# Side-chain swaps in a nanobody against a DUF1934-containing protein

The target was a DUF1934-containing protein from Fructilactobacillus florum: MIEKNATIPVQVKLTTTVTQQGDTTTHHFVETGQLGQIQGTWYLRFQETTGHQTVPVSFRFDNQKQVRLLRNGENRLNFLFRDQAETENQYRTPFGLVKLQLKTQALHLDFDVEAAVGAFEVCYQLRQGGDPVGDYQIKLQFNS

The starting binder was a 112-residue nanobody: EVQLVESGGGLVQAGGSLRLSCVASGIDVEDYILAWYRQPPGNERDWVATILDDDTNYADSVKGRFTVSRDNAKNTLYLQMNSLEPEDTATYYCWDFLSKIWGQGTLVTVSS

All structures and outcomes here were model predictions, untested by experiment. Residues are numbered sequentially along each chain, not by an antibody scheme.

The nanobody sat mainly on the target's strands. In CDR1, Glu30 and Asp31 formed salt bridges with target Arg76, and Ile33 lay against target Tyr43. In CDR2, Leu52 touched target Leu70, while Asp53 and Asp55 paired with target arginines. In CDR3, Phe97 rested among target Thr7, Gly36, Ile38, Tyr43 and Arg45. Each variant was built on the best design so far, the incumbent, and compared with it.

1. The binder bearing D31F and K100R was predicted to fall far short of the starting design. Phe31 kept the backbone hydrogen bond to target Arg45 but lost the salt bridge to target Arg76. Arg100 only grazed target Thr7, where lysine had hydrogen-bonded. Neither swap could be blamed alone, and both were discarded.

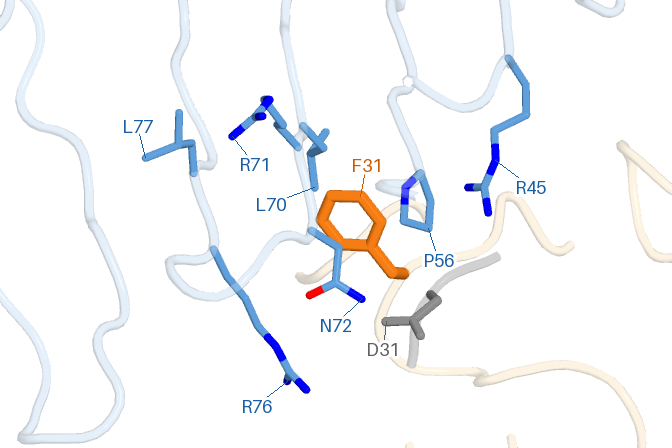
D31F near target Arg45, Asn72 and Arg76, with the old side chain gray, the new one orange and target residues blue. Only one of the repeated predictions is pictured each time, with dashes for its possible hydrogen bonds; the description keeps to bonds found in a majority of the models.

2. With N57E and K100L introduced, the prediction was tighter binding, and this variant became the incumbent. Glu57, replacing a scarcely engaged asparagine, took over binder Asp55's salt bridge to target Arg60, although it sat near the like-charged target Asp62. Leu100 gave up lysine's hydrogen bond and packed against target Ala6 and Thr7, whose methyl groups plausibly suited a nonpolar neighbor.

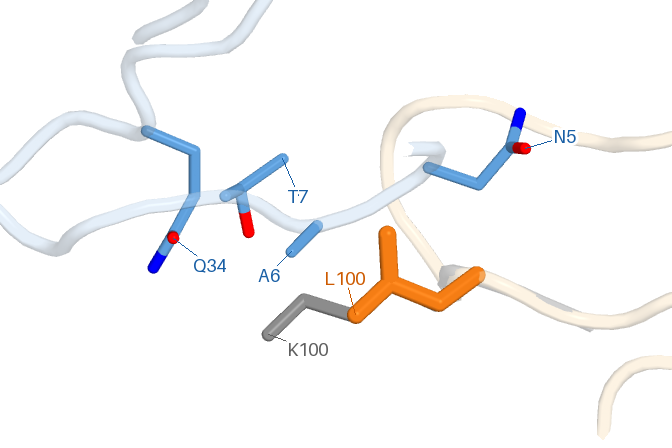
K100L beside target Asn5, Ala6 and Thr7.

3. I33V with L98F on the target: a large predicted impairment. Val33 still touched target Tyr43, and Phe98 reached target Arg45 as well as Gln34. The contacts did not explain the drop.

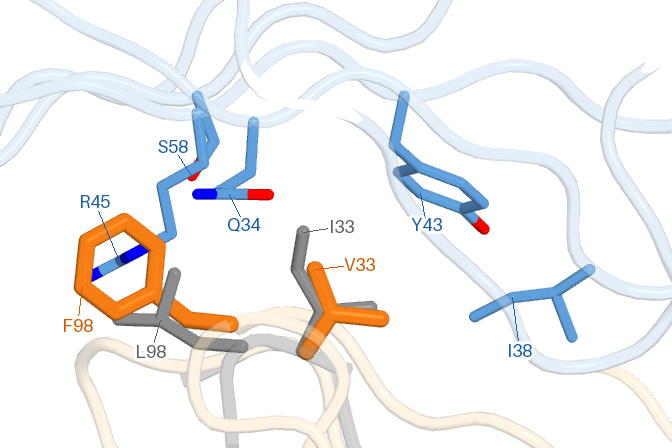
L98F and I33V with target Gln34, Tyr43 and Arg45.

4. For F97S and L100S, the model expected binding to fall sharply. Ser97 made a hydrogen bond to target Arg45 in place of the ring's packing against target Thr7, Gly36, Ile38 and Tyr43. Ser100 hardly reached target Ala6 and Thr7. The small polar side chains probably left this largely nonpolar surface poorly covered.

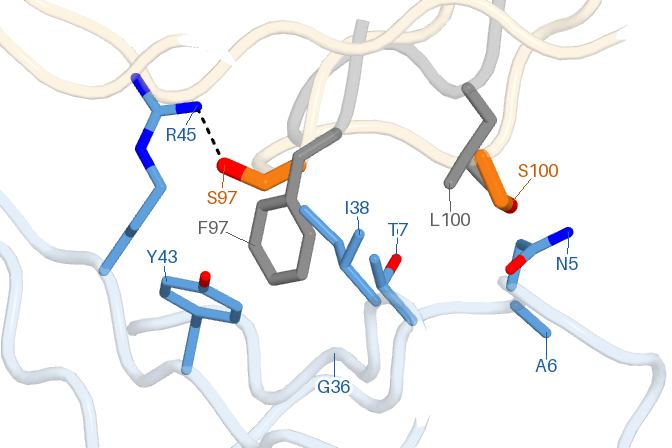
F97S and L100S with target Ala6, Thr7, Ile38 and Tyr43.

5. The binder bearing D31F, Y32S and D53G outperformed the incumbent in the model and replaced it. Phe31 again lost the salt bridge to target Arg76, and Ser32, like the tyrosine, only brushed target Arg45. Gly53 surrendered salt bridges to target Arg76 and Arg92 and a hydrogen bond to target Asn78. In exchange, binder Asp54 paired with target Arg76 and binder Leu52 reached target Tyr43, so glycine may have let CDR2 settle differently. D31F had now appeared in both a loss and a gain, a warning against judging a swap by its group's result.

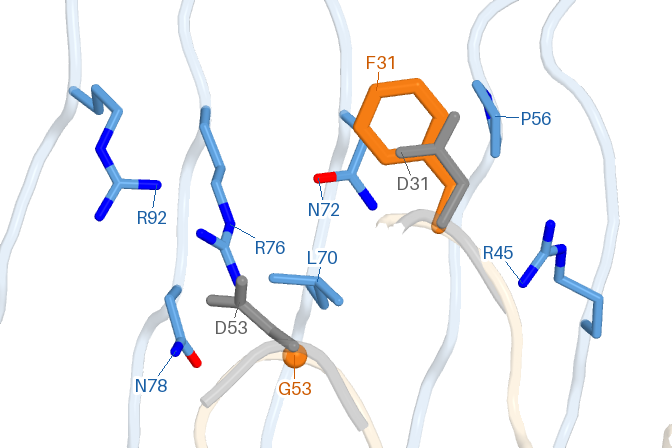
D31F and D53G with target Asn72, Arg76, Asn78 and Arg92.

6. Introducing I33V and E57T gave much looser predicted binding. Val33 stayed against target Tyr43. Thr57 removed the negative charge near target Asp62 but found no stable partner. Binder Asp55 regained its salt bridge to target Arg60 while binder Asp54 lost its own to target Arg76, an exchange that did not obviously account for so large a fall.

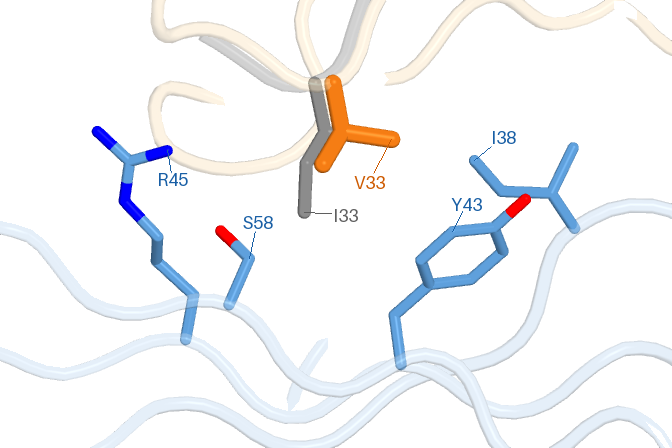
I33V among target Ile38, Tyr43, Arg45 and Ser58.

7. I33V with F97L on the target: a predicted impairment. Val33 kept its contact with target Tyr43. Leu97 held target Thr7, Gly36 and Tyr43 but no longer reached Ile38 or Arg45 on that surface, suggesting that shape mattered here as well as nonpolar character.

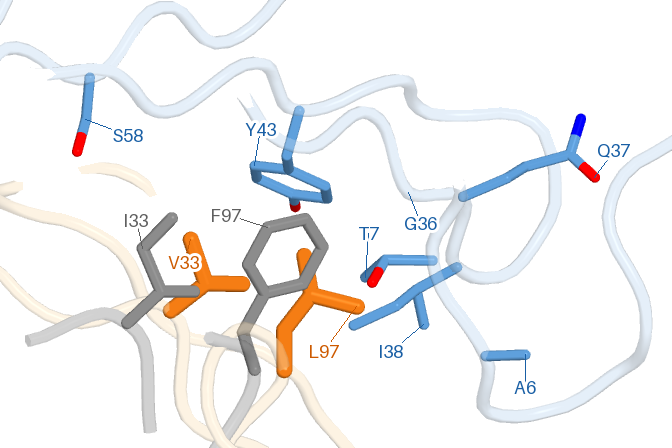
F97L and I33V with target Thr7, Gly36, Ile38 and Tyr43.

8. For E30D and I33V, the model expected binding to fall. Asp30 formed salt bridges with target Arg76 and Arg92, where glutamate had made little contact, and Val33 remained on target Tyr43. With no contact lost, suspicion fell on the recurring I33V. Valine, one carbon smaller, may have fitted less snugly, although the swap was not isolated.

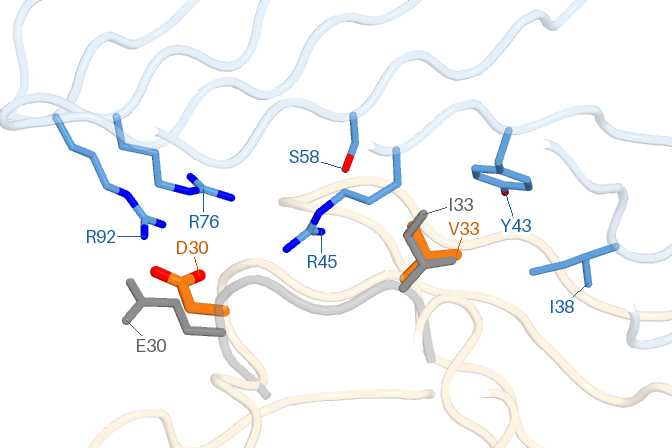
I33V and E30D with target Tyr43, Arg76 and Arg92.

9. The binder bearing W95S, F97S and L98Q was predicted to underperform the incumbent by a wide margin. Trp95 had covered target Asn5 and Ile38, Phe97 the patch around target Tyr43, and Leu98 target Gln34 and Arg45. With all three made polar, the model could not place the binder reliably, probably because so much CDR3 packing had gone.

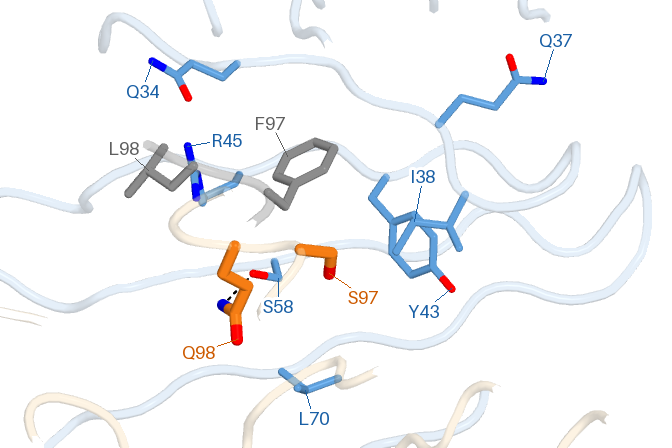
F97S and L98Q with target Gln34, Ile38, Tyr43 and Arg45.

10. With I33Q, G53M and F97N introduced, much looser binding was predicted. No dependable binding mode emerged, so new contacts could not be read. Two nonpolar partners of target Tyr43 had become polar amides, a plausible cost, and methionine added bulk where glycine had skimmed target Leu70 and Arg76.

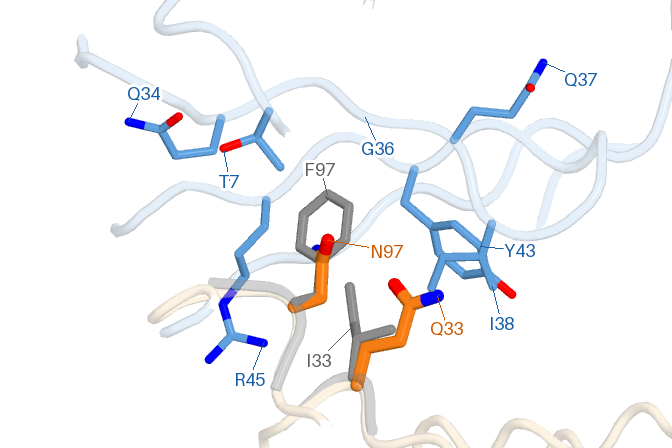
F97N and I33Q, laid onto the earlier design's pose, with target Gly36, Ile38 and Tyr43.

11. I33Y with L52T on the target: a severe predicted impairment. The binder's placement was again uncertain. Tyrosine may have been too large for Ile33's place against target Tyr43, and threonine too short and polar to replace Leu52 against target Tyr43, Ser58 and Leu70.

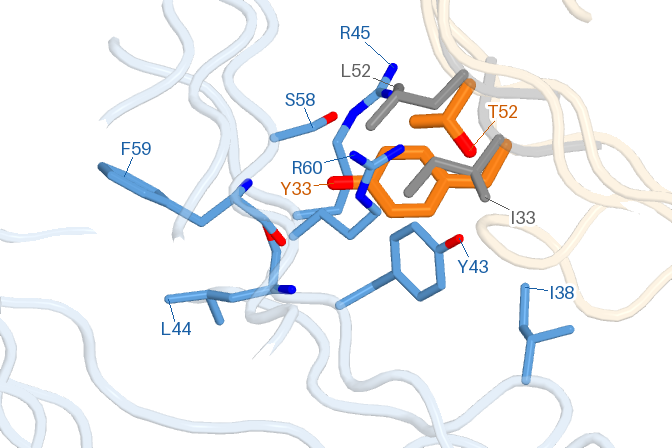
I33Y and L52T, laid onto the earlier design's pose, with target Tyr43, Ser58 and Arg60.

12. For I33A, T50Y and L100H, the model expected binding to fall steeply, and it found no trustworthy pose. The original side chains had met target Tyr43, Ile38 and the Ala6–Thr7 pair, respectively. Shrinking the first, enlarging the second or making the third more polar could each have spoiled the fit.

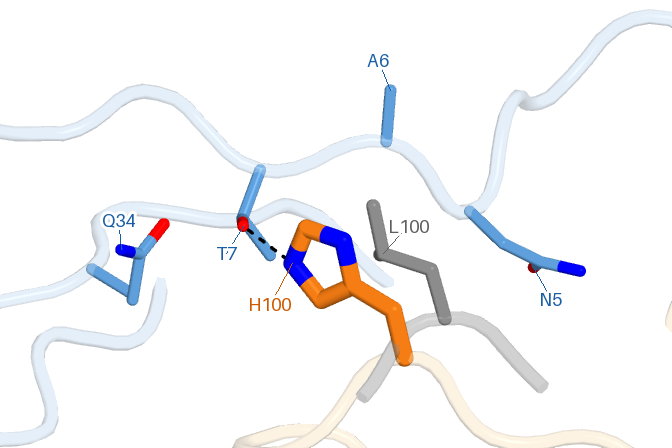
L100H with target Asn5, Ala6 and Thr7.

13. The binder bearing I33V and L98W underperformed the incumbent in the model. Val33 still met target Tyr43, while Trp98 added target Thr7, Tyr43 and Leu44 to leucine's contacts. However, the binder shifted, losing Phe31's backbone hydrogen bond to target Arg45 and Asp54's salt bridge to target Arg76. The large ring may have gained local contact at the expense of the overall fit.

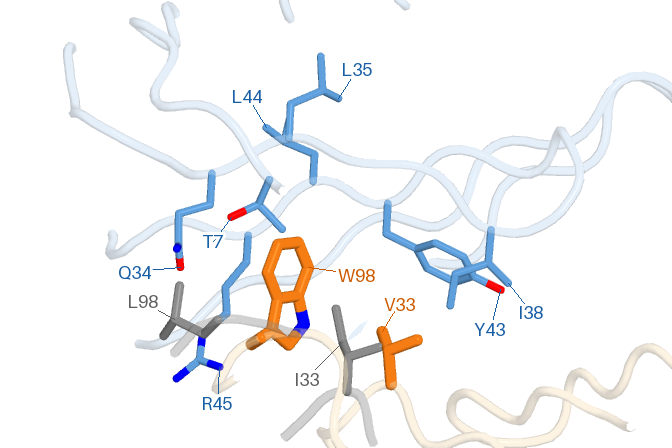
L98W and I33V with target Gln34, Tyr43, Leu44 and Arg45.

14. Introducing F97Q and L100I gave far weaker predicted binding, with no reliable placement. Isoleucine preserved the nonpolar character that had faced target Ala6 and Thr7, so the likelier cause was the polar glutamine replacing the ring on target Ile38 and Tyr43.

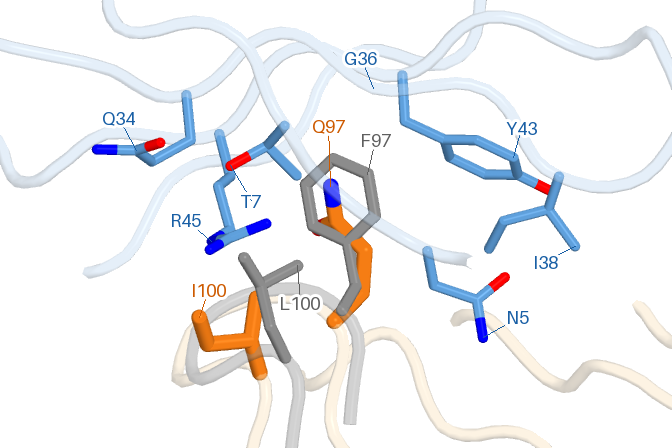
F97Q and L100I with target Thr7, Gly36, Ile38 and Tyr43.

15. F31D, W95Y and F97M on the target: a predicted wash, so the incumbent stayed. Asp31 hydrogen-bonded to target Asn72, and Tyr95 kept target Asn5 but lost target Ile38. Met97 lay across target Gly36, Gln37, Ile38 and Tyr43, suggesting that a long, flexible nonpolar chain could do much of the ring's work. Gains and losses might also have cancelled.

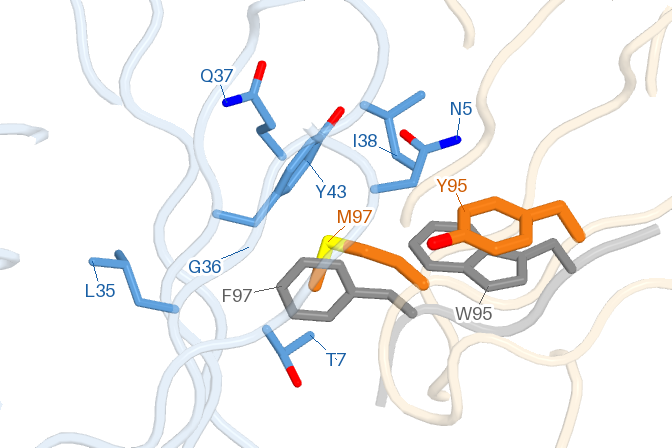
F97M and W95Y with target Asn5, Gly36, Ile38 and Tyr43.

16. For F31D and L52F, the model expected binding to rise, and both swaps were kept. Phe52 retained leucine's contacts with target Tyr43, Ser58 and Leu70 and extended to target Arg60 and Arg68. Aromatic rings can pack well against arginine, which may have helped. The restored Asp31 added a hydrogen bond to target Asn72, so the credit could not be assigned to either swap alone.

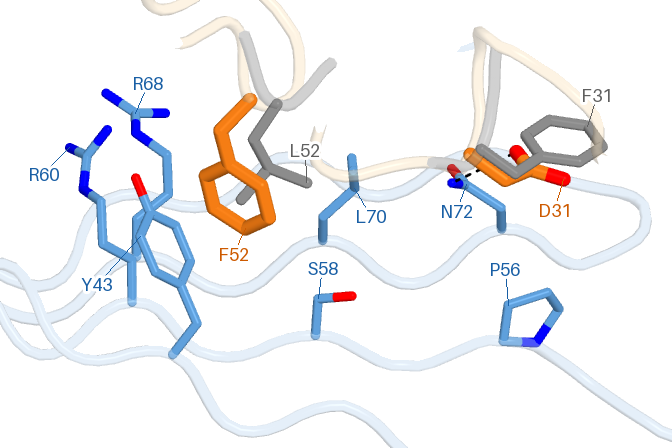
L52F and F31D with target Tyr43, Arg60, Arg68, Leu70 and Asn72.

Variant 16 was the best overall, predicted to be far better than the start, with a confidently modelled interface. It carried Y32S, L52F, D53G, N57E and K100L: EVQLVESGGGLVQAGGSLRLSCVASGIDVEDSILAWYRQPPGNERDWVATIFGDDTEYADSVKGRFTVSRDNAKNTLYLQMNSLEPEDTATYYCWDFLSLIWGQGTLVTVSS

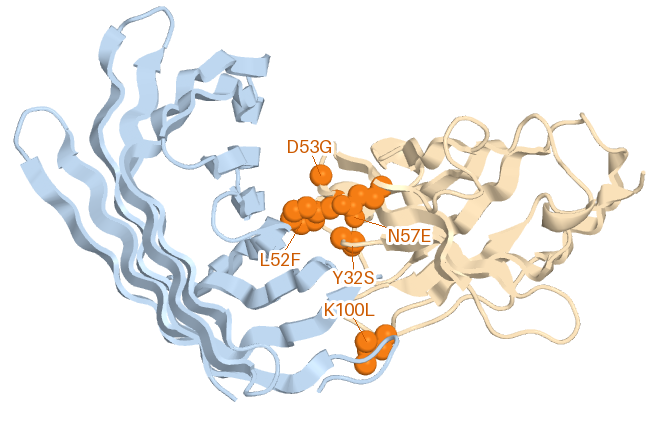
The final complex, with the target pale blue, the binder pale orange and side chains that differ from the start as orange spheres.

Against this target, the predictions favored nonpolar cover for the surface around target Ile38 and Tyr43. On the binder, that meant isoleucine at 33, phenylalanine at 52, an aromatic ring at 95 and phenylalanine, or possibly methionine, at 97, flanked by leucines at 98 and 100. Acidic residues suited the arginine-rich surface alongside: binder Glu30 paired with target Arg76 and Arg92, and binder Asp55 with target Arg60 and Arg68, while binder Asp31 hydrogen-bonded to target Arg45 and Asn72. More salt bridges were not automatically better, as the winning variant with glycine at 53 suggested.

The predictions argued against polar residues at binder position 97, bulky rings at 98 and replacing Ile33, even with valine. Because every variant combined swaps, these preferences were inferred from patterns across variants.